# Designing a minibinder for a Bifidobacterium protein-tyrosine-phosphatase

A helical proline, flanked by an arginine and a leucine, marked the site where this 67-residue minibinder met its target, a protein-tyrosine-phosphatase from Bifidobacterium. All structures and outcomes here were computed, and none was tested experimentally.

Target sequence: MKILFVCTGNICRSPMGELLFPRFIADPAITVRSAGTHGLIDHPIAKHSGELMRHDGIDPSAFRSRRLTPAIAQDADLILCFEKAQRADIVTMAPAKHRRTFVLPDFANACSYCAKAGYVRGGSPAARLESVIANADLARPLLPPVHDVADPQGKDTPAFITAHNEIVTALNAIALAVR

Starting binder: SKYKRMIKYAKKVMSESNYRLFMSYLTEVIYGPKLYPKVLKEVKKDLSKKETKIFKKAFKKYLEENQ

Predicted structure:
């Protein structure tokens, strides 16, 4: 299963999703990458995001940004973005992925709903994530409104901490449902 | 809520396959309200007149309760 985190620049939010995900969910069948809808090409993680990753015990120095393309989106099995507007851009670029593209907090809510409803099935985290994707349409009409993870770019440390903590909260909720 | 009660009613009165279609179409219009006319045409093809009426009422109530 190929998981793709997508934000705008691929330097602030989606690198944290990519780097944090393995801390919450371990499966040899899962690979995690990231890209940006207007991604910088071959840039390091944003300074504040990198500091947060180091504080979490993750070395971000090898991370390099990339721009989302139709080919990158089409190769992904699950696409997790940070804003409704990013989901709209991704679905426009790759229409076949519309049922596999979610705003991260909304997908976490879908996972929690599906676990409670008995829709989470499979012998591995990857299989359980597929089960959530397959039943997400049964969940969405009953979930809270989609919550964007605000773009911290150009802002100071508090905005990056807020984004980081929302990502961690969402990843923990996903892990509880599929681990 | 009145919206959630309508969803529970839809689940009781529809076949499992039609309830899944209903919820899938409802998901589509929740993500993209501008798609409502296009989605409604597909709903009318796939669901009965009674089920289509439930769909219209459910989306209207969703908008009232979530905006």

The proline was Pro141. Below, residues numbered 84 or higher belong to the target, and the rest to the binder. Initially, Tyr3 and Ile7 of the binder's first helix lay against Pro141 and Leu142, respectively. Its second helix ran along Asp137, Leu138, Arg140 and Pro141, with Tyr31 reaching Asp106. Each variant was compared with the baseline, the best design so far.

## Tyrosine 3 to phenylalanine, threonine 27 to histidine

Predicted binding fell sharply with this pair. Phe3 still rested on Pro141 but lacked the hydroxyl that had hydrogen-bonded to its backbone. In the second helix, His27 bonded to Arg140 but gave up threonine's contacts with Asp137. Either loss could have mattered.

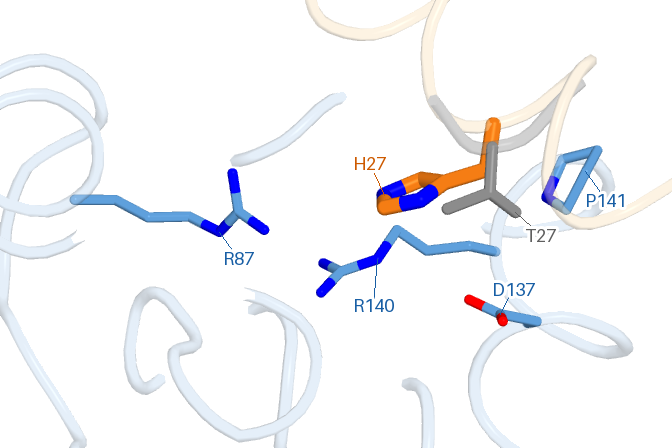
Binder threonine 27 (gray) to histidine (orange), with target Arg87, Asp137, Arg140 and Pro141 in blue. Dashes in these pictures mark polar contacts in a single prediction; some don't hold up in repeat predictions, and the text doesn't count them.

## Lysine 4 to aspartate, tyrosine 19 to glutamate

This variant ranked far worse. Lys4 had only grazed Leu142, whereas Tyr19 had covered Leu138. Neither acid kept a steady contact, and Arg20 lost its hydrogen bond to Asn135. Carboxylates were probably poor partners for these leucines.

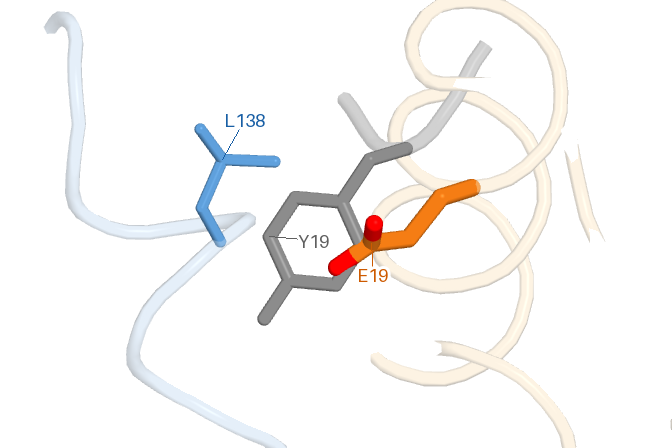
Tyrosine 19 to glutamate, beside target Leu138.

## Arginine 20 to glycine, leucine 26 to phenylalanine

These mutations reduced predicted binding. Glycine, which can also destabilize a helix, lost arginine's bond to Asn135 and most of its contact with Leu138. Phe26 lay on Pro141 as leucine had, but Tyr3 no longer packed there.

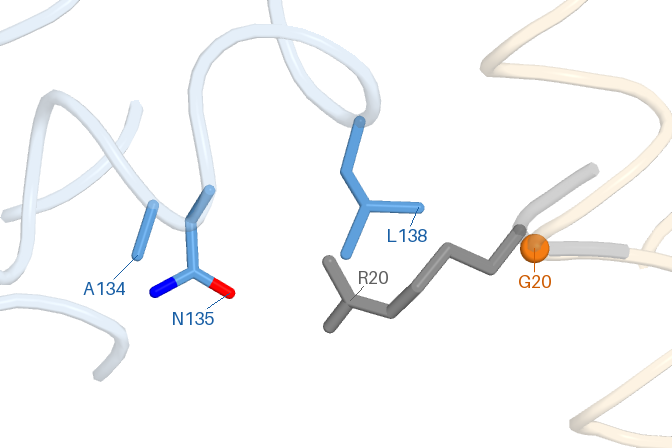
Arginine 20 to glycine, with target Ala134, Asn135 and Leu138.

## Lysine 4 to leucine, threonine 27 to serine

Predicted binding improved, and this variant became the baseline. Leu4, like lysine, only brushed Leu142. Ser27 traded threonine's hydrogen bond to the Asp137 backbone for one to Arg140 and also touched Pro141. Tyr31 gained a bond to the Val103 backbone, while Arg20 lost its bond to Asn135. The smaller serine may have let the helix settle closer, although neither mutation was tested alone.

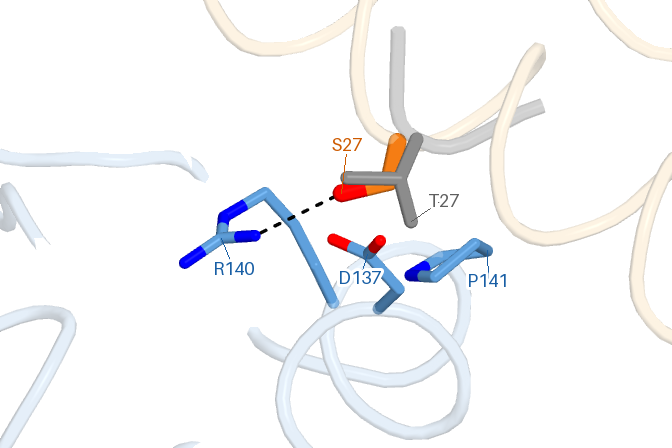
Threonine 27 to serine, with target Asp137, Arg140 and Pro141.

## Isoleucine 7 to valine, arginine 20 to lysine

The ranking was essentially unchanged, so the baseline stayed. The shorter Val7 scarcely reached Leu142, while Lys20 preserved arginine's packing on Leu138. Ser24 lost its bonds to Arg99 and Asp137, perhaps offset by a new one from Ser27 to the Asp137 backbone.

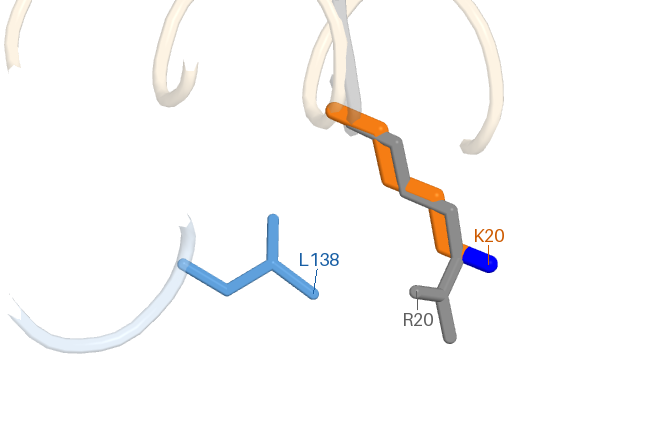
Arginine 20 to lysine, beside target Leu138.

## Isoleucine 7 to methionine, isoleucine 30 to threonine

Here predicted binding was reduced. Met7 maintained contact with Leu142, but Thr30 only skimmed Arg140, where isoleucine had covered both Arg140 and Pro141. Ser27 switched its hydrogen bond from Arg140 to Asp137. Lost reach at position 30 was a plausible cause.

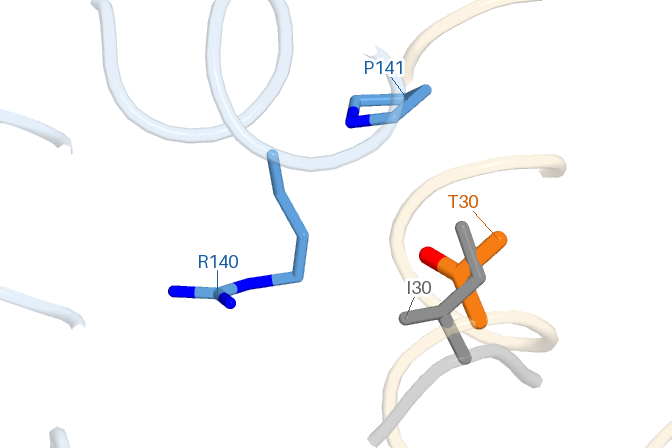
Isoleucine 30 to threonine, with target Arg140 and Pro141.

## Arginine 20 to tryptophan, tyrosine 31 to phenylalanine

The pair ranked far worse, and the binder could not be placed reliably. Phenylalanine lacked the hydroxyl available for Tyr31's bonds to Val103 and Asp106, and tryptophan added bulk where Arg20 had met Leu138. Their separate effects remained unknown.

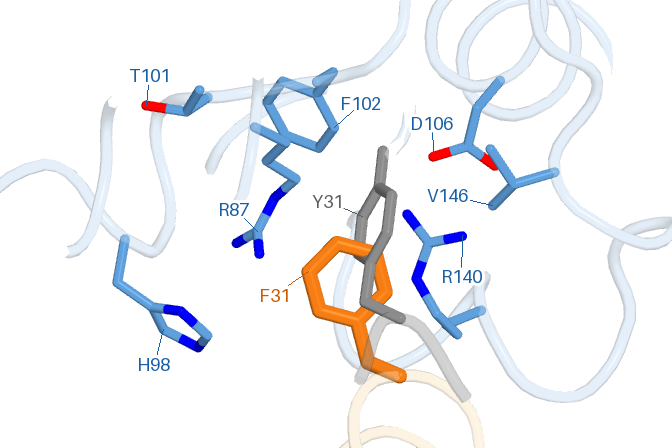
Tyrosine 31 to phenylalanine, with target residues including Arg87, Asp106 and Arg140.

## Isoleucine 30 to arginine, glycine 32 to aspartate

A large improvement in predicted binding made this the new baseline. Ile30 had simply packed on Arg140 and Pro141. Arg30 retained the proline contact and hydrogen-bonded to the backbone of Arg140, Pro141, Leu143 and Pro144. Carbonyls left exposed where a helix ends suit arginine's guanidinium group, which probably explained much of the gain.

Asp32, replacing a loop glycine with no steady contact, only grazed Ala88, but its contribution was not isolated. Leu4 now packed on Leu142 and Ile7 on Pro141, while Ser24 lost its hydrogen bonds.

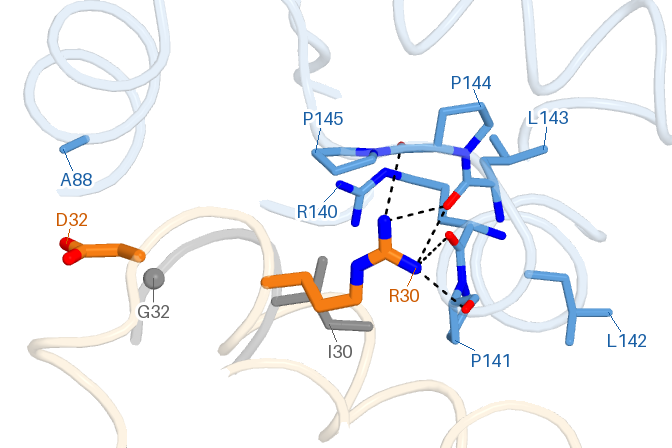
Isoleucine 30 to arginine and glycine 32 to aspartate, with target Ala88 and Arg140 through Pro145.

## Methionine 23 to threonine, tyrosine 62 to asparagine

This combination greatly reduced predicted binding. Met23 had spanned Leu138, Pro141 and Leu142, but the shorter threonine missed Leu142, and Ile7 and Ser27 slipped off Pro141. In the fourth helix, Asn62 lost tyrosine's faint contact with Pro145. Thinner hydrophobic packing was a likely explanation.

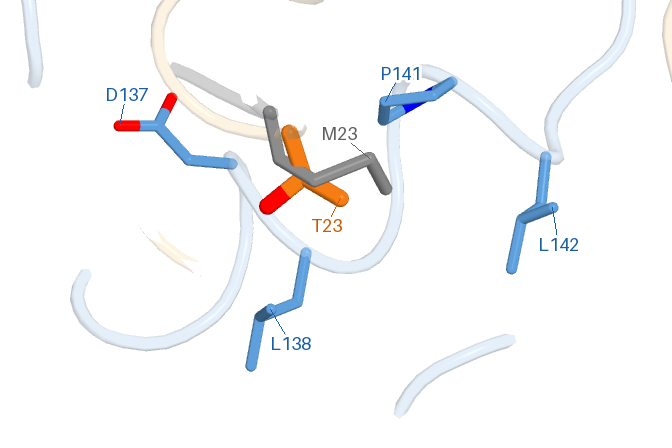
Methionine 23 to threonine, with target Asp137, Leu138, Pro141 and Leu142.

## Tyrosine 3 to arginine, isoleucine 7 to valine

The result ranked far below the baseline. Arg3 bonded to the Leu143 backbone but abandoned tyrosine's packing and hydrogen bond at Pro141. Val7 kept Leu142 and also left the proline. Valine's earlier appearance in a neutral variant pointed tentatively to position 3.

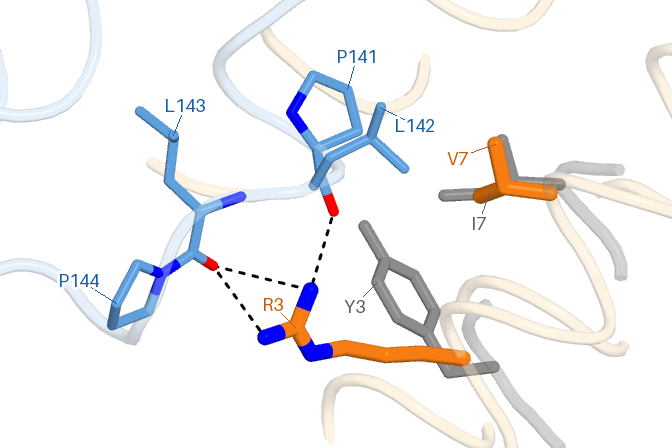
Tyrosine 3 to arginine and isoleucine 7 to valine, with target Pro141 through Pro144.

## Tyrosine 3 to histidine, tyrosine 31 to tryptophan

Predicted binding dropped steeply. His3 hardly reached Pro141 and lost the backbone bond. Trp31 touched the same residues as tyrosine, including Phe102 and Val146, but bonded to neither Val103 nor Asp106. Aromatic character alone was apparently insufficient for at least one of these positions.

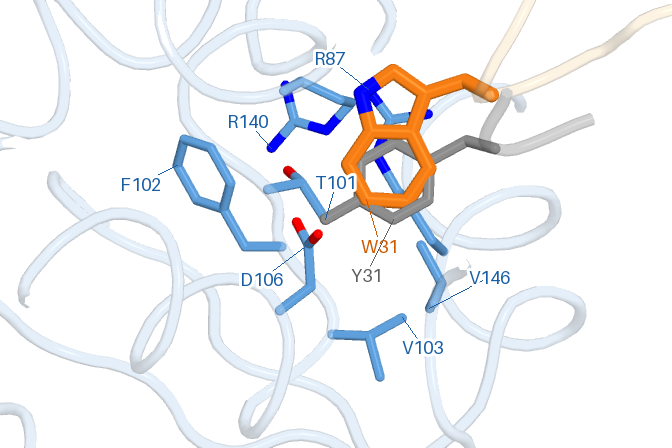
Tyrosine 31 to tryptophan, with target residues including Phe102, Val103 and Asp106.

## Leucine 26 to phenylalanine, glutamate 28 to glutamine

This variant ranked far worse and yielded no dependable binding pose. Neutral glutamine could not reproduce Glu28's salt bridge to Arg87, and phenylalanine may have crowded Pro141, where Leu26 had rested. Both explanations were tentative.

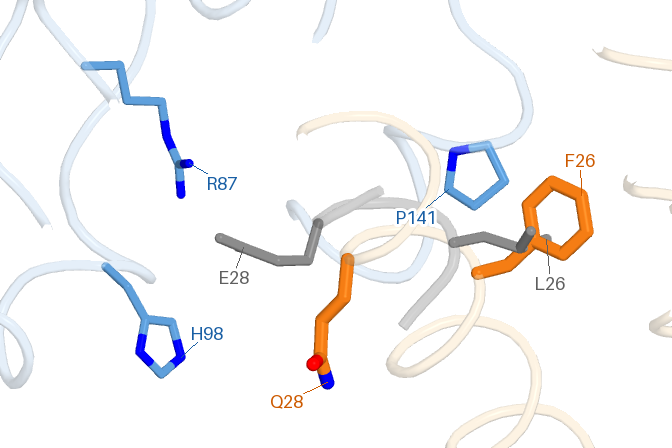
Glutamate 28 to glutamine and leucine 26 to phenylalanine, with target Arg87, His98 and Pro141.

## Tyrosine 3 to isoleucine, arginine 20 to isoleucine

With these isoleucines, the ranking was much worse and the binder's placement uncertain. Ile3 could not supply tyrosine's hydrogen bond to Pro141, and Ile20 put a short, branched side chain where arginine had lain along Leu138.

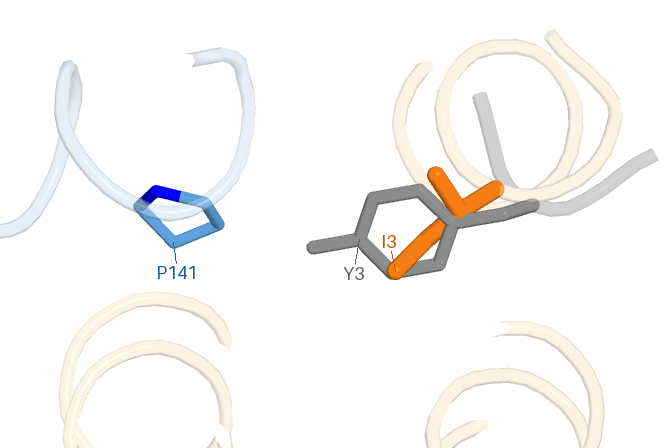
Tyrosine 3 to isoleucine beside target Pro141, with the variant overlaid on the earlier design's pose.

## Leucine 4 to phenylalanine, arginine 20 to lysine

Predicted binding was greatly reduced, although Phe4 still met Leu142 and Lys20 still met Leu138. Elsewhere, Tyr19 left Leu138, Tyr31 left Phe102, and Ser27 lost its backbone bond to Arg140. The larger ring may have shifted the binder, but the contacts did not clearly explain so large a drop.

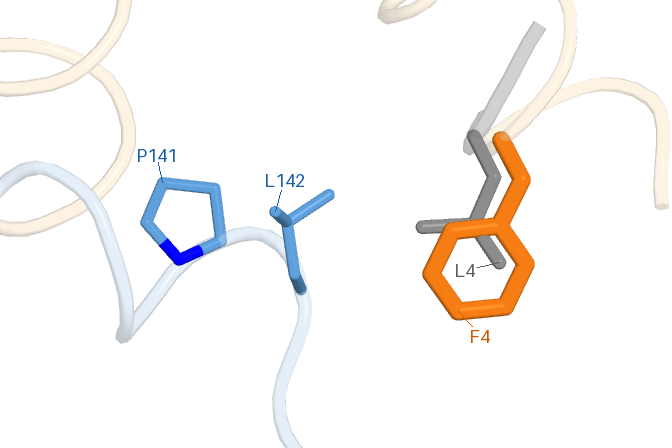
Leucine 4 to phenylalanine, with target Pro141 and Leu142.

## Tyrosine 31 to methionine, asparagine 66 to leucine

These substitutions ranked much worse. Met31 retained Arg87, Arg140 and Val146 but lost Phe102 and the bonds to Val103 and Asp106. Near the binder's C-terminus, Leu66 touched Pro145 as asparagine had, making position 31 the likelier cause.

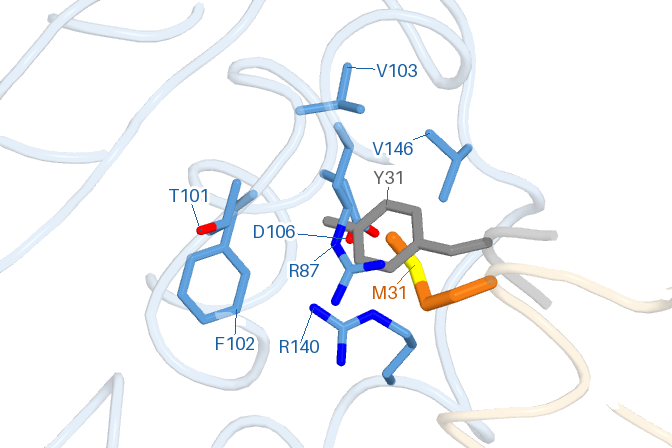
Tyrosine 31 to methionine, with target residues including Arg87, Val103 and Asp106.

## Tyrosine 31 to glutamate, asparagine 66 to tyrosine

The variant fell far behind in predicted binding. Glu31 formed salt bridges with Arg87 and Arg140 but lost tyrosine's hydrogen bonds and most of its packing. Ser27 also left Asp137, while Tyr66 kept the Pro145 contact. Pairing charges seemingly could not replace filling the pocket.

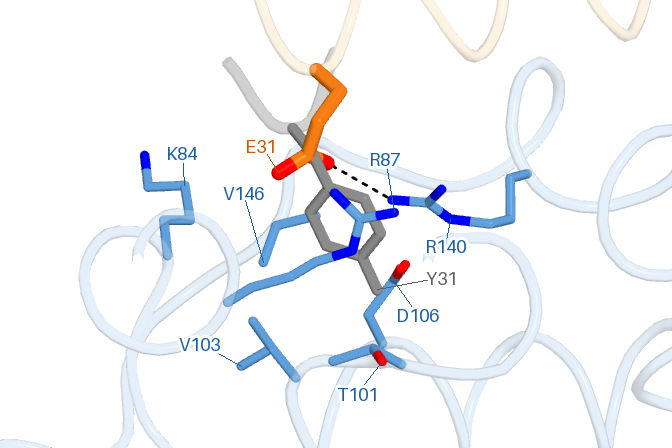
Tyrosine 31 to glutamate, with target residues including Arg87, Asp106 and Arg140.

## Tyrosine 31 to leucine, aspartate 32 to glutamate

This pair ranked far worse. Leu31 reached only Arg87 and Arg140, without tyrosine's hydrogen bonds, while Glu32 grazed Ala88 just as aspartate had. The loss probably arose at position 31.

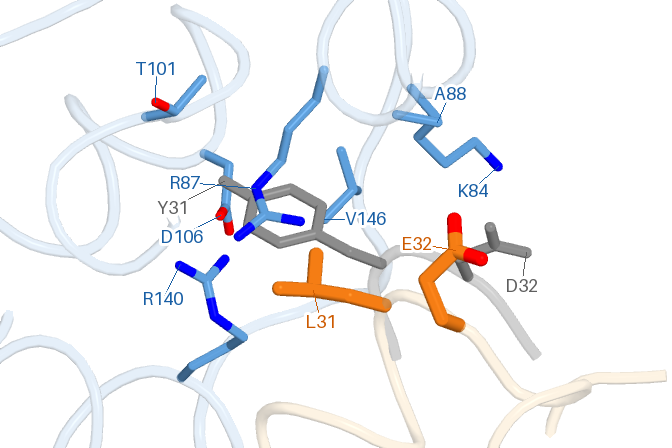
Tyrosine 31 to leucine and aspartate 32 to glutamate, with target residues including Arg87, Ala88 and Arg140.

## The best design and what the predictions favored

The best design carried lysine 4 to leucine, threonine 27 to serine, isoleucine 30 to arginine and glycine 32 to aspartate. It ranked far better than the start, with a confidently predicted interface.

Final binder: SKYLRMIKYAKKVMSESNYRLFMSYLSEVRYDPKLYPKVLKEVKKDLSKKETKIFKKAFKKYLEENQ

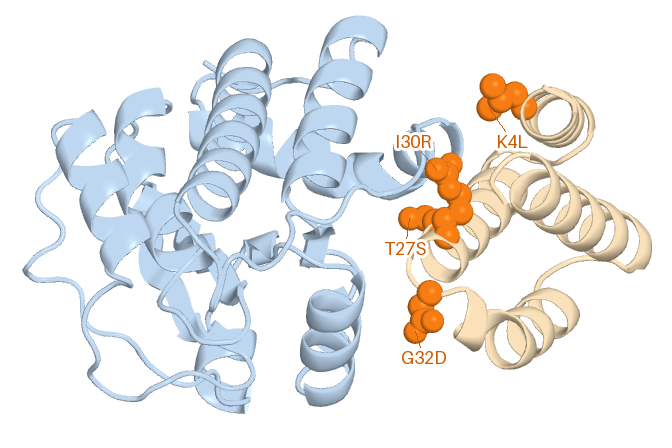
The final complex, with the target pale blue, the binder pale orange and the changed side chains as orange spheres.

Because mutations came in pairs, preferences at single positions remained inferences. The predictions favored nonpolar cover over the target's Leu138, Pro141 and Leu142, supplied by the binder's Leu4, Ile7, Tyr19, Met23 and Leu26. Around that patch, they favored well-placed polar groups: arginine at 30 for the backbone at the target helix's end, a small serine at 27 beside Asp137 and Arg140, and possibly glutamate at 28 for Arg87.

They also favored tyrosines that both packed and hydrogen-bonded, at 3 against Pro141 and at 31 against Val103 and Asp106. Every variant replacing either ranked far worse. Other changes to avoid, on this evidence, were acids facing the target's leucines, a shorter side chain at 23, and phenylalanine at 4 or 26.